Engineer: The target is a universal stress protein: MYRRILVATDGSKLSDRAVEHALALADLTGAEVVALRVVPRYPVTYYEGGIALSAEEVRAVEKQWEAEARATVNAVKAAGQRRQVKVKPITVKSDLVAEAIIAAAKRHHCDLIVMASHGRRGLKRLLLGSETQQVLTHAHTPVLVLR
The starting design is a 70-residue minibinder: EDSEKNIKDANMIFPDEGIMFRAVYYKKSKEIKVYEYDLDTGEPEEIEYDKDYLEKIKLLLIVIRLAIKQ

This is the structural model for those sequences.
């Protein structure tokens, strides 16, 4: 009997399927959903084309990433409303994605974590093998993983 | 063969118990089978879902059926 489901999304088509499953489960069970997107920090050791971004340019990029993340989780709330599922949209800025997911599940009293596994692209490490494995190793909440 | 083209699956993990349930839909036979994995060994065992497993795998069975419809 699950009462609050955390779903982690990065806006990808794979995570969109995880969101749809979480909303469907919540609809069937009467659970609420917490929709989380973890927002990365701009990497201090990365420079595009050999030109360092100014602090102001870095802040602008991070602000854009946060706005995109907020739009993603707000879209989940809107989808939940169409199904009469209460969704709390949240974003967390962190480079430690698995830790952020576990902490959000604990903070919001979630009793199920739903996430997608990205199998093949090394560039999106958020839910690829290593991040999913860290969640599985350190979480105390059941985890539903979709591919 | 190409297992991804021939199956759909979903996984439900209980970290404190060190186990995972995997539901697999086999497209050719149109069967759903459920396996229990020990997370430390990776060893699967096919289970018959019954009264002892029902509460842990109920959501997993719902999810695999939703995935089949897509």
How does it sit?

Analyst: All structures and binding effects here are computed, not measured in a laboratory. The binder's first strand pairs with the backbone of target Val143 and Val145, while its Asp9 forms a salt bridge with target Arg147. The following loop meets target Ala139 through Thr141, and the binder's helix rests against target Tyr2, His21, Leu25 and Leu28.

Engineer: How would D16L change the binder's engagement?

Analyst: It greatly weakens predicted engagement. In that loop, Asp16 hydrogen-bonds to target His140. Leucine still touches the histidine but cannot make the bond. The binder moves, and its Ile13 loses packing against target Val143 and Val145, suggesting that a polar link holds the loop in place.

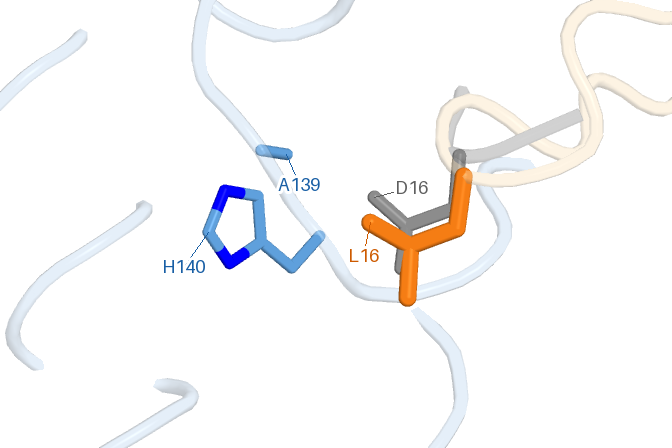
D16L beside target Ala139 and His140, with the old side chain gray, the new one orange and target residues blue. These views use one predicted model apiece and draw its polar contacts as dashes; some don't hold up in repeat predictions, and the text doesn't count them.

Engineer: Is binding preserved, improved or reduced following D9R?

Analyst: Sharply reduced, in the prediction. The first strand's salt bridge to target Arg147 gives way to two neighboring positive charges, which probably repel. The starting design remains the incumbent.

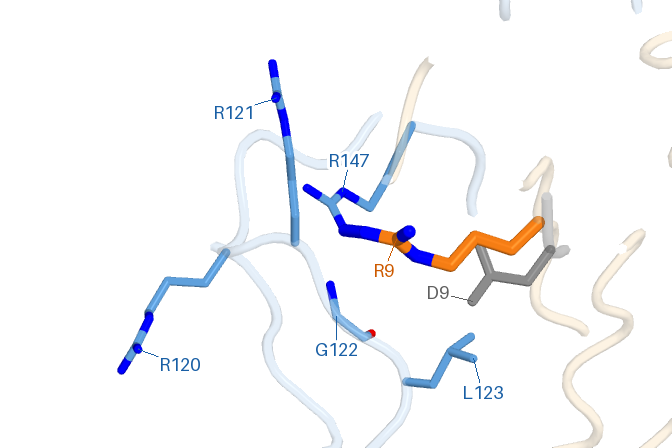
D9R with target Arg147 and Arg120 through Leu123.

Engineer: Is L59V likely to hurt the interaction?

Analyst: No, it is predicted to help, and this mutant becomes the incumbent. Both side chains reach from the helix to target Tyr2 and Leu25, while binder Val63 loses contact with Leu25. The smaller valine may fit more comfortably, but the contacts don't explain the gain.

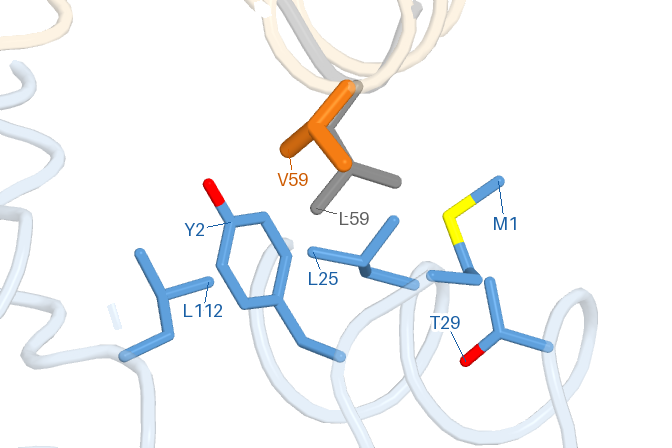
L59V among target Met1, Tyr2, Leu25, Thr29 and Leu112.

Engineer: With Val59 in place, what does D2L do to engagement?

Analyst: Modelled engagement hardly changes, so the incumbent stays. Asp2, near the binder's amino terminus, only grazes target Arg121, and leucine finds no lasting partner. There seems little to lose here.

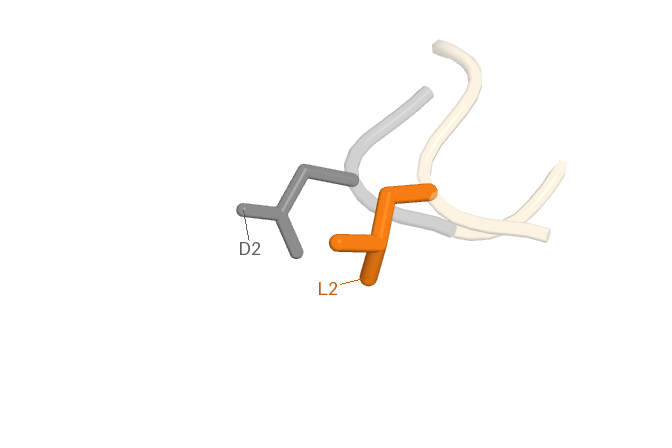
D2L, with no target residue near enough to draw.

Engineer: Does L60I preserve, improve or reduce binding?

Analyst: Predicted binding is preserved, and Leu60 stays. Either isomer at this helix position merely brushes target Leu144. Binder Val63 loses its own contact with Leu144, at no apparent cost.

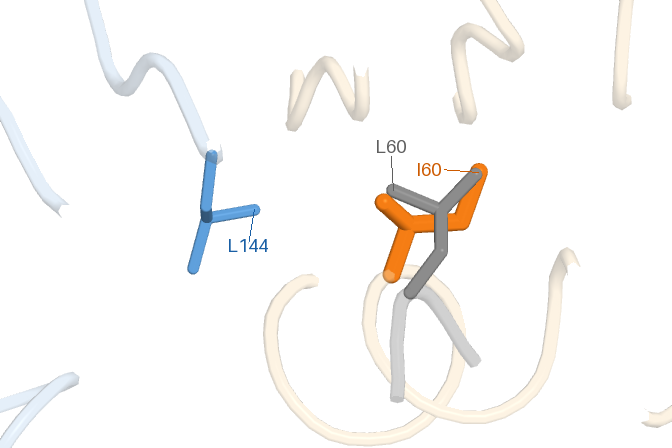
L60I near target Leu144.

Engineer: Would D2Y harm the interaction?

Analyst: No, it is expected to stay about the same, and Asp2 remains. Like leucine, tyrosine trades a glancing contact with target Arg121 for nothing persistent. This position probably lies too far out to matter.

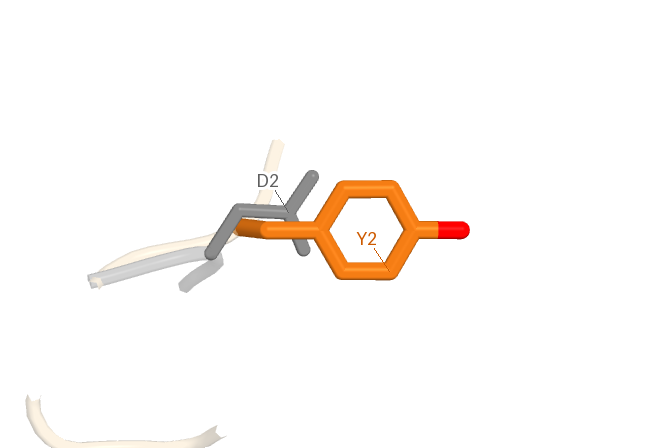
D2Y, with no target residue within drawing range.

Engineer: How would F14L affect engagement?

Analyst: It weakens computed engagement and is dropped. Leucine on the first strand still meets target Pro142, but binder Met12, Pro15 and Lys58 lose contact with target Tyr2, Thr141 and Met1, respectively, while binder Glu55 picks up Met1. The broad aromatic ring may help seat the surrounding interface.

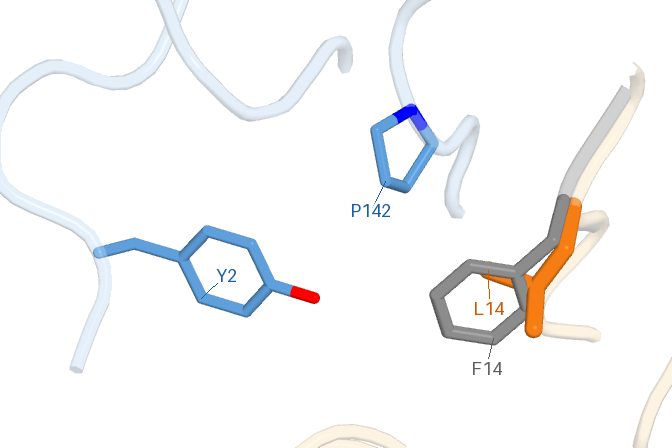
F14L beside target Tyr2 and Pro142.

Engineer: Is binding maintained, improved or reduced with N11D?

Analyst: Improved, by prediction, so it joins L59V in the incumbent. Aspartate keeps the first strand's backbone hydrogen bond to target Val145 and adds a salt bridge to target Arg147. That charge pairing, with little change in size, plausibly explains the gain. Elsewhere, binder Arg22 now hydrogen-bonds to the backbone of target Gly122, and binder Tyr35 and Ala67 reach target Leu123 and His21, respectively.

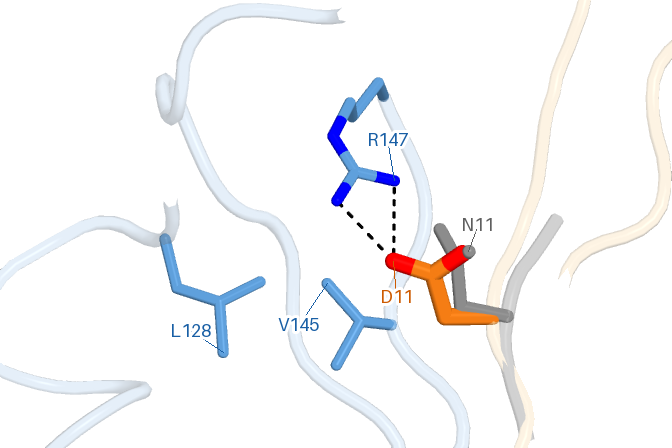
N11D with target Leu128, Val145 and Arg147.

Engineer: Is P15Q likely to hurt?

Analyst: Yes, the predicted interaction suffers, so Pro15 stays. This loop proline nestles against target Ala139 and Thr141. Glutamine instead contacts target Leu136 and hydrogen-bonds to the backbone there and at Val143. The binder repositions, and its Asp11 switches backbone partners from target Val145 to Arg147. The new bonds apparently don't compensate for the altered strand pairing.

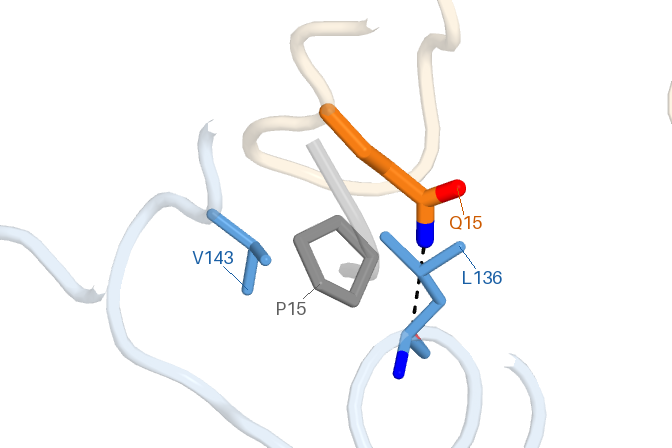
P15Q near target Leu136 and Val143, with the old binder laid onto the new pose.

Engineer: How does M12I change engagement?

Analyst: It leaves predicted engagement about level and isn't kept. From the first strand, Met12 lies against target Tyr2, Leu112 and Leu144, whereas isoleucine only skims Tyr2, Val143 and Leu144. The contacts don't explain why the looser packing is tolerated.

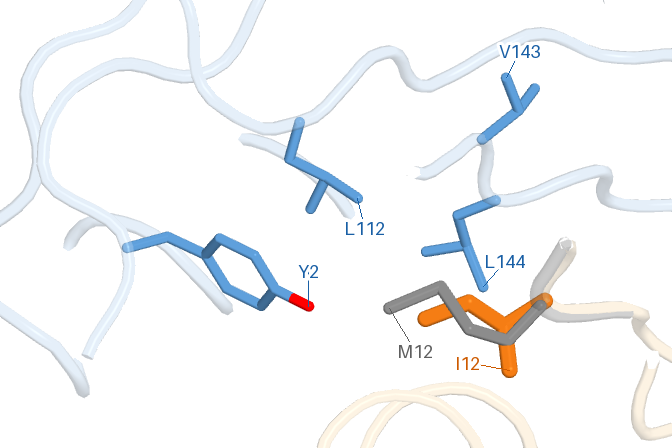
M12I among target Tyr2, Leu112, Val143 and Leu144.

Engineer: Following A67I, is binding preserved, improved or reduced?

Analyst: Computed binding improves, making L59V+N11D+A67I the incumbent. Near the end of the helix, both residues touch target His21, but isoleucine's larger nonpolar surface may cover the ring better. Other contacts rearrange: binder Pro15 gains target Leu136, binder Val63 trades target His21 for Leu25, and binder Met12 and Ile13 lose packing with target Tyr2 and Val143, respectively.

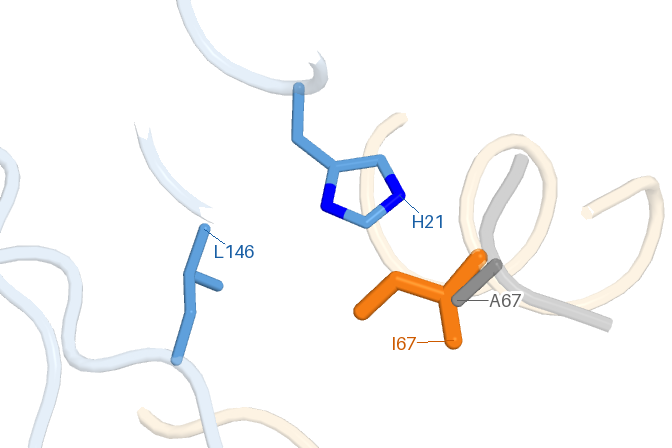
A67I beside target His21 and Leu146.

Engineer: Could F14Y hurt the interaction?

Analyst: Probably not, as the prediction is much the same, and Phe14 stays. Tyrosine keeps the strand's contact with target Pro142, though binder Lys58 leaves target Met1. Set beside the leucine mutant, this suggests that the ring is what matters.

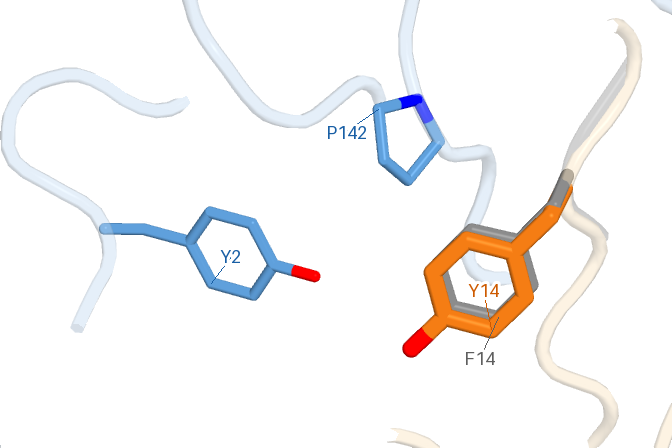
F14Y with target Tyr2 and Pro142.

Engineer: What would K58L do to engagement?

Analyst: Modelled engagement is essentially unchanged, and the incumbent stands. Lysine and leucine both lean from the helix onto target Met1. Lysine's hydrocarbon stem presumably serves as well as leucine, with its charge contributing little.

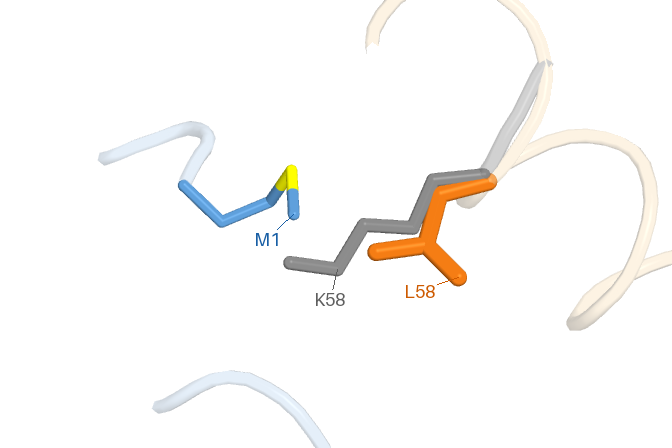
K58L next to target Met1.

Engineer: Does binding hold, rise or fall with Y37F?

Analyst: It is predicted to hold, and the substitution isn't adopted. On the third strand, Tyr37 touches target Leu126 and hydrogen-bonds to the backbone of target Lys124. Phenylalanine lacks the hydroxyl and loses that bond, but keeps Leu126 and adds target Leu123, perhaps an even trade.

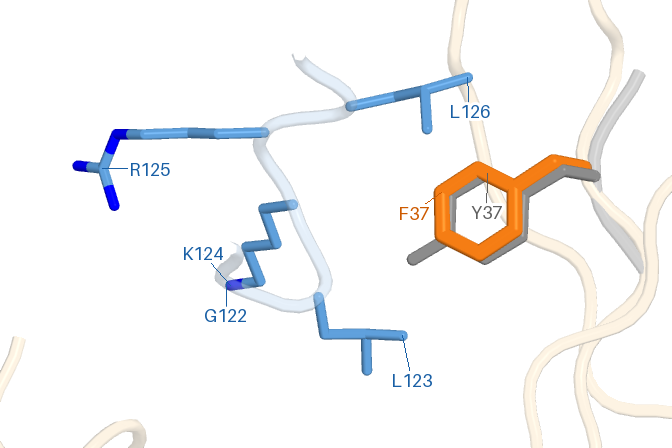
Y37F along target Gly122 through Leu126.

Engineer: Is D16Q likely to damage the interaction?

Analyst: No, the computed interaction stays similar, and Asp16 is retained. Glutamine still lies against target His140 and hydrogen-bonds to the backbone of target Ala139 instead, while binder Pro15 loses target Thr141. Given leucine's result, this loop position seems to need hydrogen bonding more than negative charge.

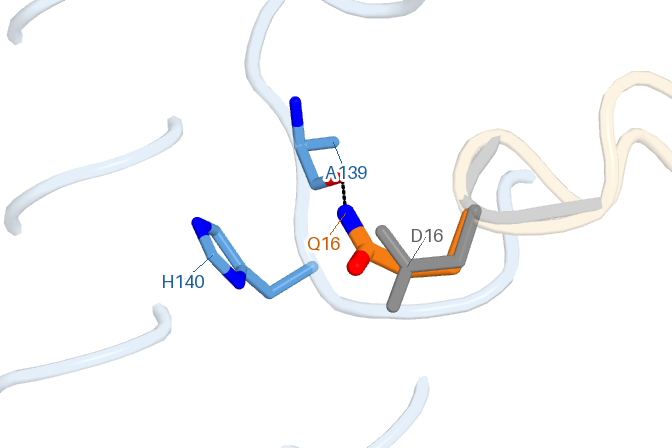
D16Q beside target Ala139 and His140.

Engineer: How would P15L alter engagement?

Analyst: It severely weakens predicted engagement and is rejected. Leucine keeps target Leu136 and gains a backbone bond to Val143, but loses Ala139 and Thr141. The binder settles differently, with its Glu4, Ile7 and Asp9 no longer resting against target Arg121. Since glutamine also displaces the binder, proline's rigid ring probably shapes this loop to fit.

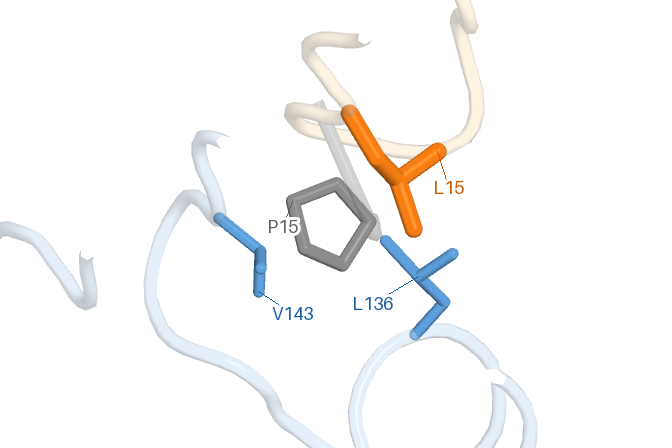
P15L near target Leu136 and Val143, with the old binder laid onto the new pose.

Engineer: Which design is best overall?

Analyst: L59V+N11D+A67I, which is predicted to bind far better than the start, with a confidently modelled interface. Its sequence is: EDSEKNIKDADMIFPDEGIMFRAVYYKKSKEIKVYEYDLDTGEPEEIEYDKDYLEKIKVLLIVIRLIIKQ

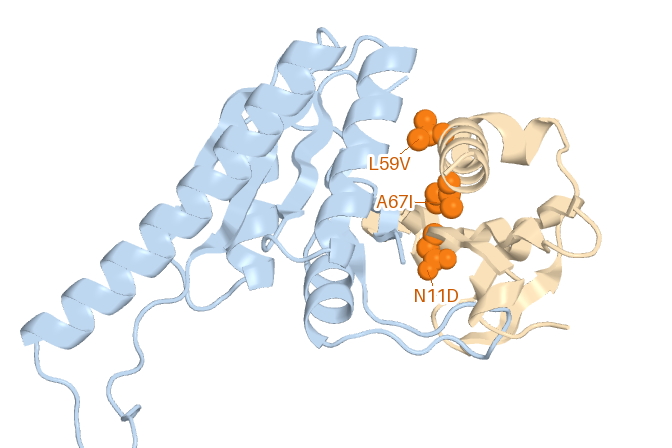
The final complex, with the target pale blue, the binder pale orange and side chains that differ from the start as orange spheres.

Engineer: What does this target want from a binder?

Analyst: The predictions favor a strand paired with target Val143 and Val145, with acidic side chains at binder positions 9 and 11 facing target Arg147. Further along the binder, they favor an aromatic ring at 14 against target Pro142, proline at 15, and a hydrogen-bonding side chain at 16 beside target His140.

On the binder's helix, the preferred nonpolar size depends on the site: valine over leucine at 59, against target Tyr2 and Leu25, but isoleucine over alanine at 67, against target His21. Binder positions 2, 12, 37, 58 and 60 tolerate the substitutions tried without clear benefit. For predicted binding, avoid a positive charge at 9, leucine at 14 or 16, and replacing Pro15.